# Design review of a minibinder against a DUF296 domain-containing protein

A tyrosine in the C-terminal loop of the target, a DUF296 domain-containing protein from Pseudonocardiaceae, sits beside a stretch of strands where acidic and hydrophobic side chains mix. A helical minibinder of 69 residues covers this site, mainly with its first two helices.

Target sequence: MLVQVERLSRTPDDVTLVTLRTPIGTVSACWAGNLEAAAGEHHVEWELDEEFRWGSNCLPVAVEEPCLRQDEHAVFCRGRLGLTGIEAAQPFAHLELADAVIDLGHVDALPPGMAGAWVEVHLGPEKITIYPYQL

Starting binder: MSKKEKKELIRRAKFLASYLNGKNMPFYSISLFLEYIYQLEDDPDNEEVLKGLEELTKEAKEYIKEKRQ

Structure prediction before any mutation:
């Protein structure tokens, strides 16, 4: 995903938090790149450091549009669920978030037949890390 | 391969798979990226899969460079 990285701040825990302007919304996340080169456009990979559970922080939604939004508690990511190893006891999940594919790991208590469903996951912005990459 | 190098390889592979998917570039091996990535999440020391992912990553980068010219 191509994002605009703006406004850097440090949390009390020495984490660099940035504002990300994306095609589908604006959210906060941790920056893993060079601090001096952070401002501007970057191709990024998203890492979500959260254990997802169906019915808790991974929920079905009726709106079939990608979205990134944030409130005072969490970042919300809406996208299409993809599954790898559907025949396995615990398939791996990813979120198709607009043009990005974001690894969710195993989603606990995931019902069968959820591949392609629209879902919304949520987590604290401090649990999201973005990694810049050159193409 | 060190633990740090394995993590970076996997993260780079996730980025490339995401980029190719988002651009609708017909790279024949997107599903193979995901299979390798998830096999390594179950068995991080699988040297055959690590080698396969490393080679696939190199092929993907060359493919992207070629398509962008």
């Amino acid at each position: 995903m191509l994002v605009q990285v703006e406004r850097l701040s440090r949390t009390p825990d020495d984490v660099t938090l940035v504002t990300l302007r994306t095609p589908i919304g604006t959210v906060s996340a941790c920056w893993a790149g060079n601090l001096e080169a952070a401002a501007g456009e970057h191709h990024v990979e998203w890492e979500l450091d959260e254990e997802f559970r169906w019915g808790s922080n991974c929920l079905p939604v009726a709106v079939e549009e990608p979205c990134l939004r944030q409130d005072e508690h969490a970042v919300f990511c809406r996208g299409r669920l993809g599954l790898t190893g559907i025949e396995a006891a615990q398939p791996f999940a990813h979120l198709e978030l607009a043009d990005a594919v974001i690894d969710l790991g195993h989603v606990d208590a995931l019902p069968p037949g959820m591949a392609g469903a629209w879902v919304e996951v949520h987590l604290g912005p401090e649990k999201i890390t973005i990694y810049p990459y050159q193409l | 391969m060190s633990k740090k190098e394995k993590k970076e390889l996997i993260r780079r592979a996730k980025f490339l798979a995401s980029y190719l998917n988002g651009k609708n570039m017909p790279f024949y091996s997107i599903s193979l990226f995901l299979e390798y990535i998830y096999q390594l999440e179950d068995d991080p020391d699988n040297e055959e899969v690590l080698k396969g992912l490393e080679e696939l990553t190199k092929e993907a980068k060359e493919y992207i460079k070629e398509k962008r010219q």

All structures and outcomes here come from computational prediction of the interface, and none is measured. Each candidate edits the baseline, meaning the best binder so far.

Candidate 1. E8W and F15K alter helix 1, and Y38L alters helix 2. In the starting binder, E8 hydrogen-bonds to target Y133, F15 lies against target H43, V44, E45, Y133 and L135, and Y38 rests on target T84 and F92. The binder with these edits is predicted to bind far less avidly than the baseline. It cannot be placed reliably on the target, so its contacts are unknown. Putting a charge where a ring was enclosed is a plausible cause, but the edits cannot be separated. The starting binder remains the baseline.

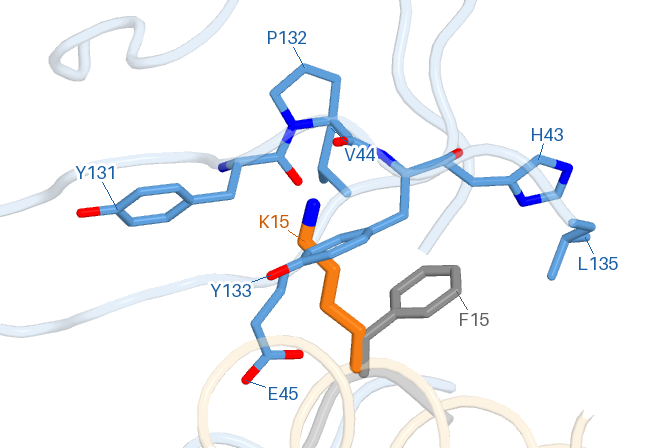
F15K is laid onto the earlier design's pose, with the old side chain gray, the new one orange, and target residues including H43, E45, Y133 and L135 blue. Dashes in these pictures mark polar contacts in a single prediction; the description keeps to bonds found in a majority of the models.

Candidate 2. L34R, Y38A and E41H run along helix 2. Binder L34 grazes target T84 and H94, Y38 meets target T84 and F92, and E41 touches target F92 close to the acidic target D103. The variant's modelled grip tightens greatly, and all three edits enter the baseline. R34 lightly brushes target T84, H94 and V101, A38 and H41 keep their predecessors' packing partners, and binder D42 now touches and hydrogen-bonds to target H106. Relief of repulsion from target D103 probably contributes, although no edit is tested alone.

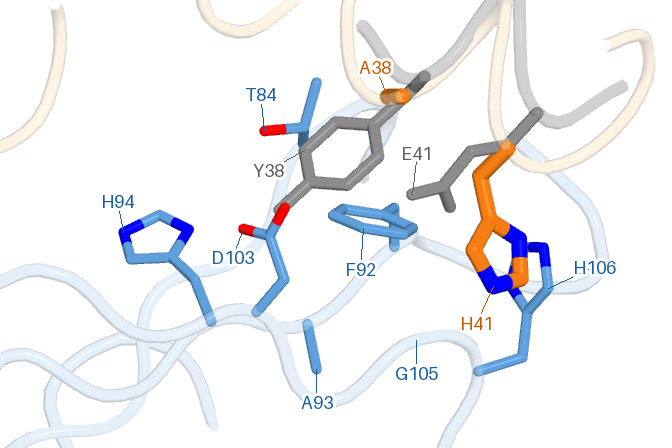
Y38A and E41H are shown with target T84, F92, H94, D103 and H106.

Candidate 3. R11Q and F15R both fall in helix 1. Binder R11 forms a salt bridge with target E47, hydrogen-bonds to target Y131 and leans on target Y133, while F15 occupies the patch between target H43 and L135. Once these edits are introduced, the predicted interaction weakens sharply, and they are dropped. No dependable bound arrangement emerges. The lost salt bridge, the lost ring or both could be responsible.

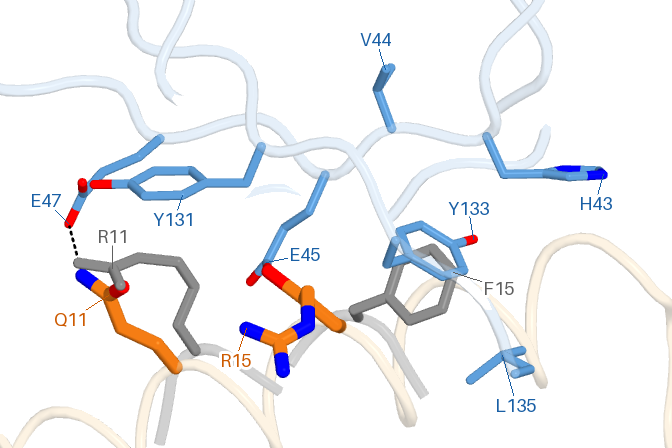
F15R and R11Q are shown with target H43, E45, E47, Y131, Y133 and L135.

Candidate 4. N21F replaces an asparagine late in helix 1 that touches only target V101. The edit is expected to improve binding, and it joins the baseline. F21 spreads over target E96, D99, A100 and V101. The broad ring probably covers surface that the short amide leaves open, including nonpolar parts of the acidic residues.

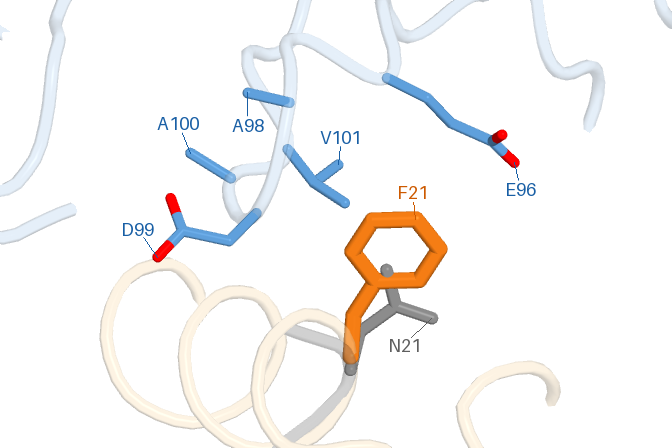
N21F is shown with target E96, A98, D99, A100 and V101.

Candidate 5. R12H changes a helix 1 residue lying against target Y133, and S29G changes a loop residue with no lasting target contact. Introducing the pair increases the binder's computed affinity, so both are carried forward. H12 stays against target Y133 and adds a hydrogen bond to it through the binder's backbone. That bond may explain the gain, but glycine could also ease the loop's geometry, and neither edit is isolated.

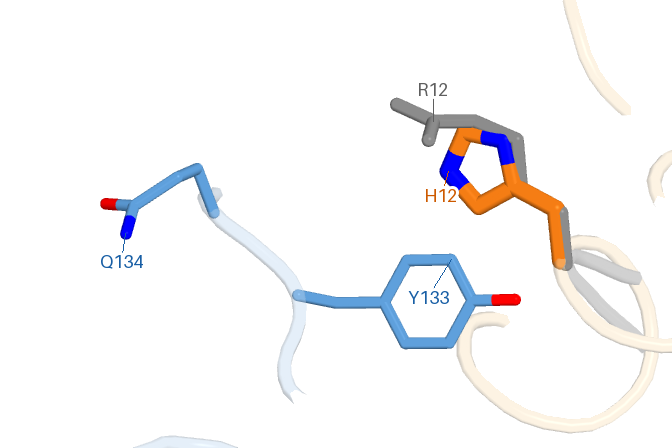
R12H is shown with target Y133 and Q134.

Candidate 6. Y28E in a loop, Q39I in helix 2 and G52K in helix 3 replace residues that do not consistently reach the target. The edited binder is predicted to bind about as avidly as the baseline, which stays in place. The new side chains also remain clear of the target. Binder H41 loses its contact with target G105, apparently at little cost.

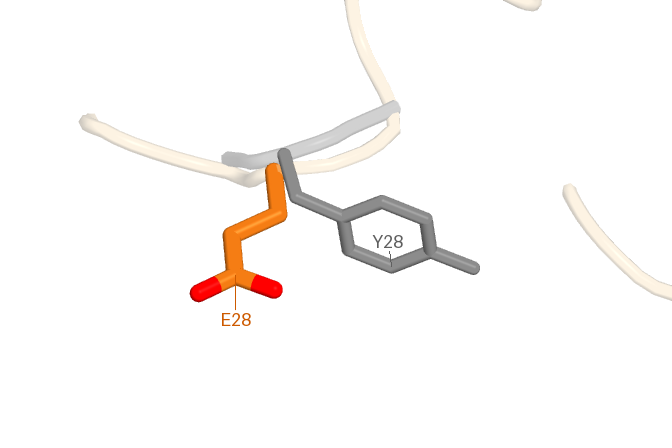
Y28E is shown with no target residue near enough to draw.

Candidate 7. K4E reverses a charge early in helix 1, where the lysine has no regular partner on the target. The variant's modelled grip neither tightens nor loosens appreciably, and the edit is not kept. E4 finds no partner either, which probably explains why the sign of the charge matters little.

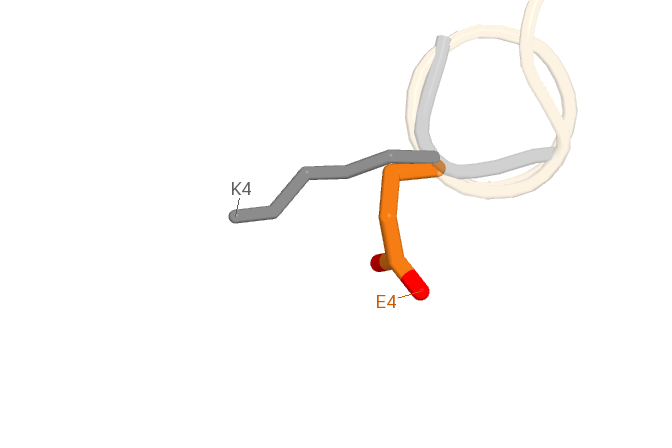
K4E is shown without any target residue in range.

Candidate 8. E66R reverses a charge in helix 3, at a glutamate that sits off the interface. With the edit in place, the predicted interaction persists essentially unaltered, and the baseline stands. R66 does not engage the target, and the contact between binder H41 and target G105 again lapses. An added positive charge seems to offer little when it pairs with none of the target's acids.

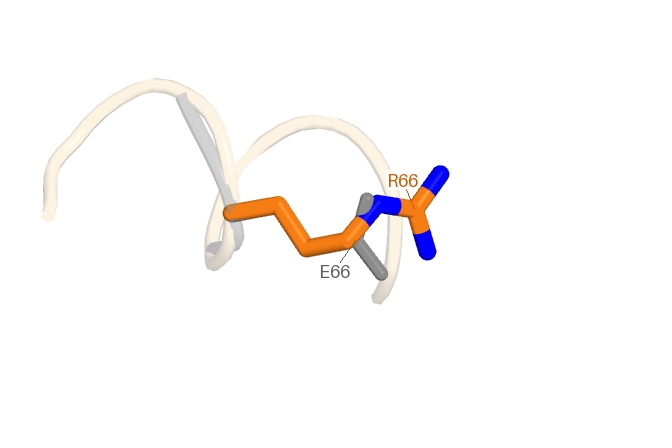
E66R is shown with no target residue close by.

Candidate 9. E8K, F15M and Y19A all lie on helix 1. In the baseline, E8 only skims target Y133, F15 spans target H43, V44, E45, Y133 and L135, and Y19 touches target L135. The combination is expected to weaken binding greatly and is discarded. K8 has no stable contact, A19 still meets target L135, and M15 lies against target E45, Y131 and Y133. Binder R11 and H12 both lose hold of target Y133. Removing the F15 ring may unsettle this whole cluster, though the other edits could share the blame.

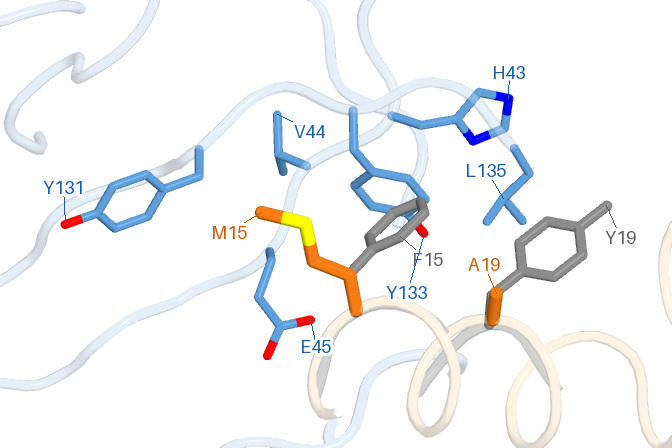
F15M and Y19A are shown with target H43, V44, E45, Y131, Y133 and L135.

Candidate 10. E54K replaces a helix 3 glutamate that makes no sustained contact with the target. Introducing it leaves the computed affinity about the same, and the baseline is retained. K54 is likewise out of contact, so it presumably has little to act on.

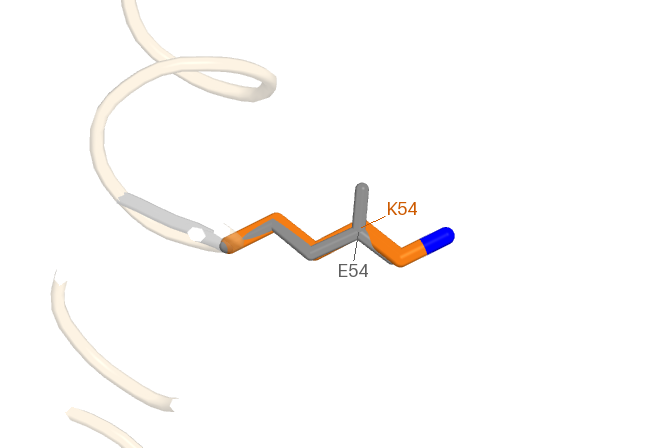
E54K is shown with no target residue within drawing distance.

Candidate 11. F15Q, on its own, puts a polar amide in place of the helix 1 ring that meets target H43, V44, E45, Y133 and L135. This binder is predicted to bind less avidly than the baseline and is set aside. Q15 hydrogen-bonds to target E45 and touches target Y133, but gives up the rest of the patch. Binder R11 gains a salt bridge to target E45, while both it and binder H12 part from target Y133. The new polar bonds apparently do not repay the lost packing.

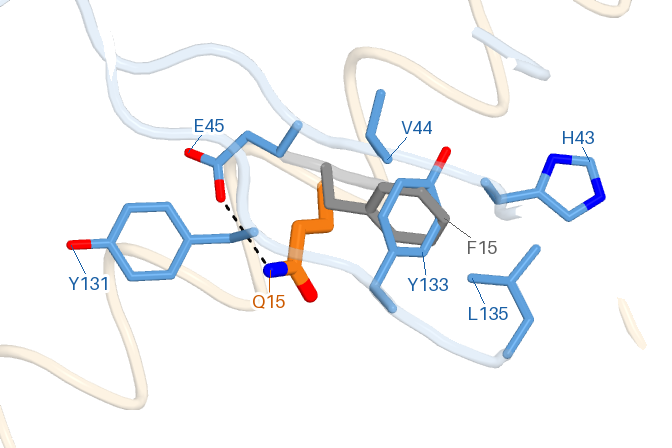
F15Q is shown with target H43, V44, E45, Y131, Y133 and L135.

Candidate 12. F21N restores the original asparagine in helix 1, where the ring covers target E96, D99, A100 and V101. The variant's modelled grip loosens, so F21 stays. N21 reaches only target V101. This mirrors candidate 4 and supports the inference that the ring's wider coverage is what helps.

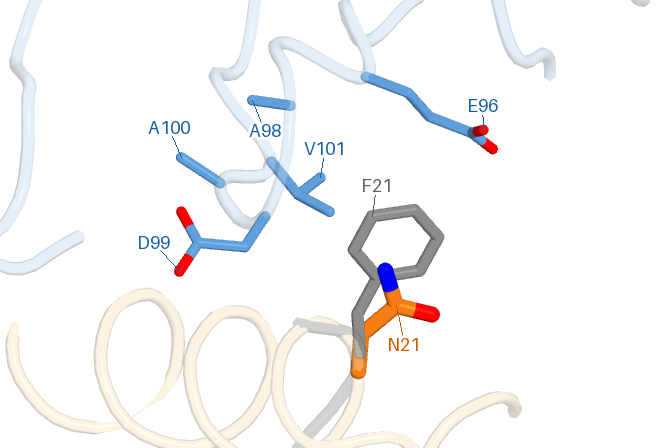
F21N is shown with target E96, A98, D99, A100 and V101.

Candidate 13. R11K and G22A in helix 1 accompany E35D in helix 2. Binder R11 bonds with target E47 and Y131 and leans on target Y133, whereas G22 just brushes target D99 and E35 just brushes target T84. Once the edits are made, the predicted interaction weakens severely, and none is kept. K11 merely rests on target Y131, without the salt bridge or hydrogen bond. A22 presses on target D99, binder F21 loses target D99 and A100, and D35 remains marginal. Lysine may lack the reach and flat bonding group of arginine, and the added methyl at position 22 may displace F21, but their shares are unresolved.

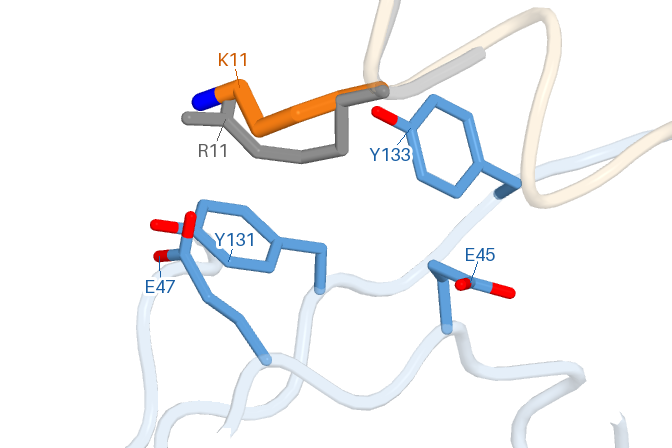
R11K is shown with target E45, E47, Y131 and Y133.

Candidate 14. F15L substitutes a branched aliphatic side chain for the helix 1 ring seated among target H43, V44, E45, Y133 and L135. The edit is expected to weaken binding greatly, and the baseline holds. L15 keeps only target Y133 and L135, and binder R11 and H12 again lose target Y133. This single edit suggests that hydrophobicity is insufficient without the ring's length and flat shape. Leucine fares worse than glutamine, perhaps because glutamine still engages target E45.

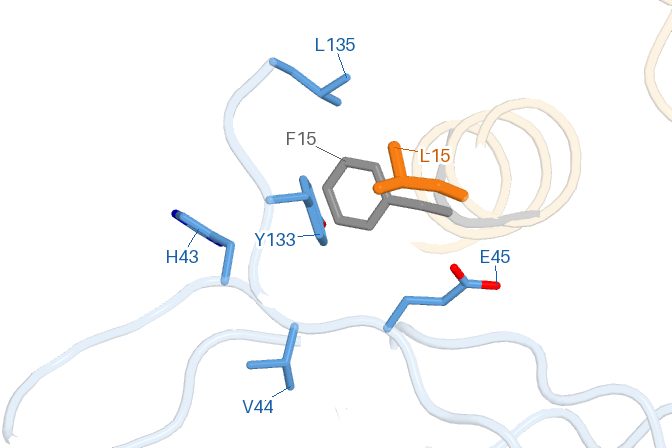
F15L is shown with target H43, V44, E45, Y133 and L135.

Candidate 15. N24G in a loop and G52K in helix 3 alter positions with no persistent target contact. Introducing them leaves the predicted affinity roughly unchanged, and neither is adopted. Both new residues stay off the interface, consistent with the earlier neutral candidate containing G52K.

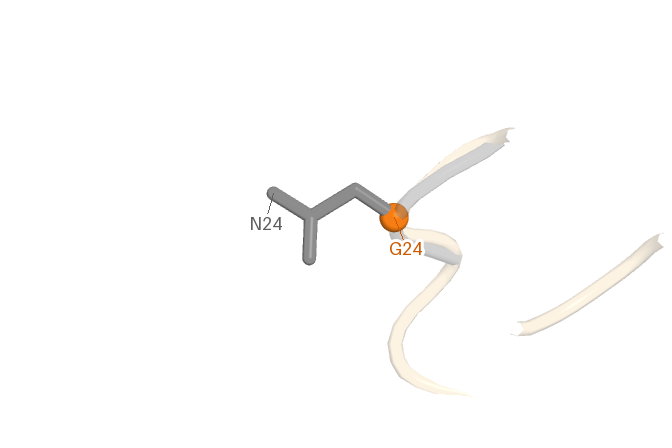
N24G is shown with no target residue near enough to include.

Candidate 16. D42Y replaces the helix 2 aspartate that touches and hydrogen-bonds to target H106. The resulting binder is expected to bind about as avidly as the baseline, which keeps D42. Y42 still touches target H106, but also lies on target Q90 and hydrogen-bonds instead to the backbone of target Q90 and P91. The backbone of binder F15 gains a hydrogen bond to target E45. The added contacts bring no clear benefit, possibly because they only offset the bond given up.

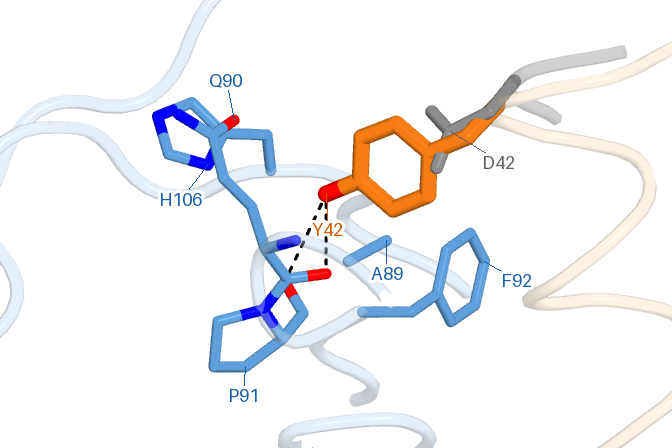
D42Y is shown with target A89, Q90, P91, F92 and H106.

Candidate 17. F15M and F21L in helix 1 come with D42L in helix 2. Binder F15 fills the patch beside target Y133, F21 covers target E96 and D99 through V101, and D42 bonds to target H106. The variant's modelled grip loosens drastically, and it is discarded. M15 retains only target Y133, L21 scarcely reaches target V101, and L42 touches target H106 without a hydrogen bond. Binder H12 also loses target Y133, and binder S18 no longer nestles against target V101. Losing both rings probably accounts for much of the decline, though no single edit can be blamed.

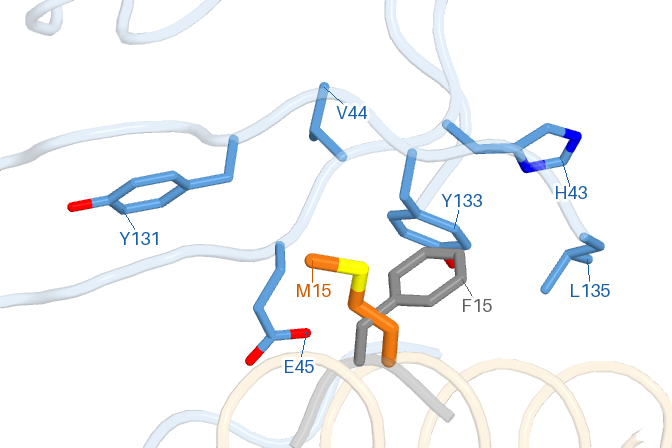
F15M is shown with target H43, V44, E45, Y131, Y133 and L135.

Candidate 18. F15V shortens the helix 1 side chain that spans target H43, V44, E45, Y133 and L135, and I37L reshapes a helix 2 residue resting on target F92. With both introduced, the predicted interaction weakens, and the baseline is unchanged. V15 misses target H43 and V44, L37 leaves target F92, and binder R11 and H12 lose target Y133. Binder L16 now meets target L135, and binder R68 hydrogen-bonds to that residue's backbone. These gains may cushion the loss, but the contacts do not fully explain why it is milder than with F15L.

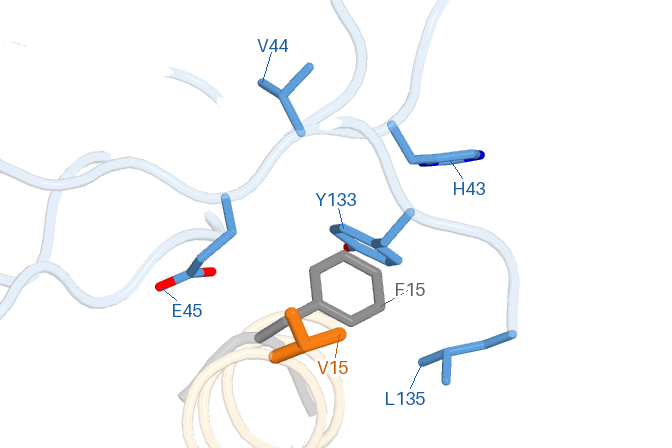
F15V is shown with target H43, V44, E45, Y133 and L135.

The best design overall is candidate 5, which carries R12H, N21F, S29G, L34R, Y38A and E41H. It is predicted to bind far better than the starting binder, and its interface is modelled with confidence.

Final binder: MSKKEKKELIRHAKFLASYLFGKNMPFYGISLFREYIAQLHDDPDNEEVLKGLEELTKEAKEYIKEKRQ

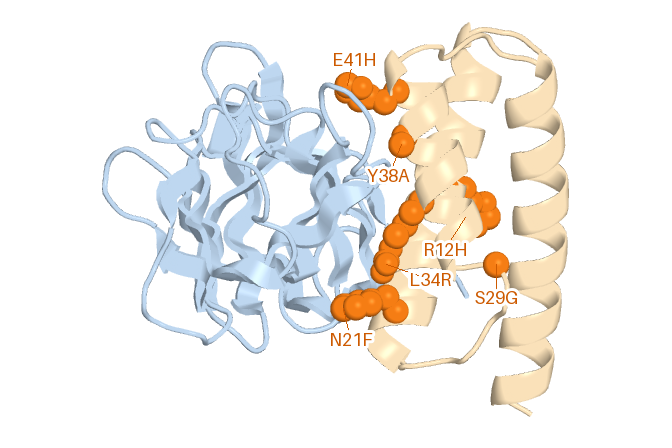
The final complex is shown with the target pale blue, the binder pale orange, and the side chains that differ from the start as orange spheres.

The predictions favor a binder whose first helix presents two aromatic rings. Phenylalanine at position 15 spans target H43, V44, E45, Y133 and L135 and appears to help binder R11 and H12 stay on target Y133. Every candidate that replaces it fares worse, whether the substitute is charged, polar or aliphatic. Phenylalanine at position 21 covers target E96 and D99 through V101, and is preferred over asparagine. Arginine at position 11, linking target E47 and Y131, also looks worth keeping, although it is only ever changed alongside other residues. In support, binder K14 pairs with target D103, S18 bonds to the backbone of target V101, and binder Y19 and R68 touch target L135.

On helix 2, the predictions favor R34, A38 and H41 as a set, with binder I37, A38 and H41 gathered around target F92. Position 42 accepts either aspartate or tyrosine, each with its own hydrogen bonds. The changes to avoid are removing either ring and, more tentatively, shortening R11, crowding F21 from position 22, or placing an acid at position 41 near target D103. Charge changes away from the interface bring no predicted gain.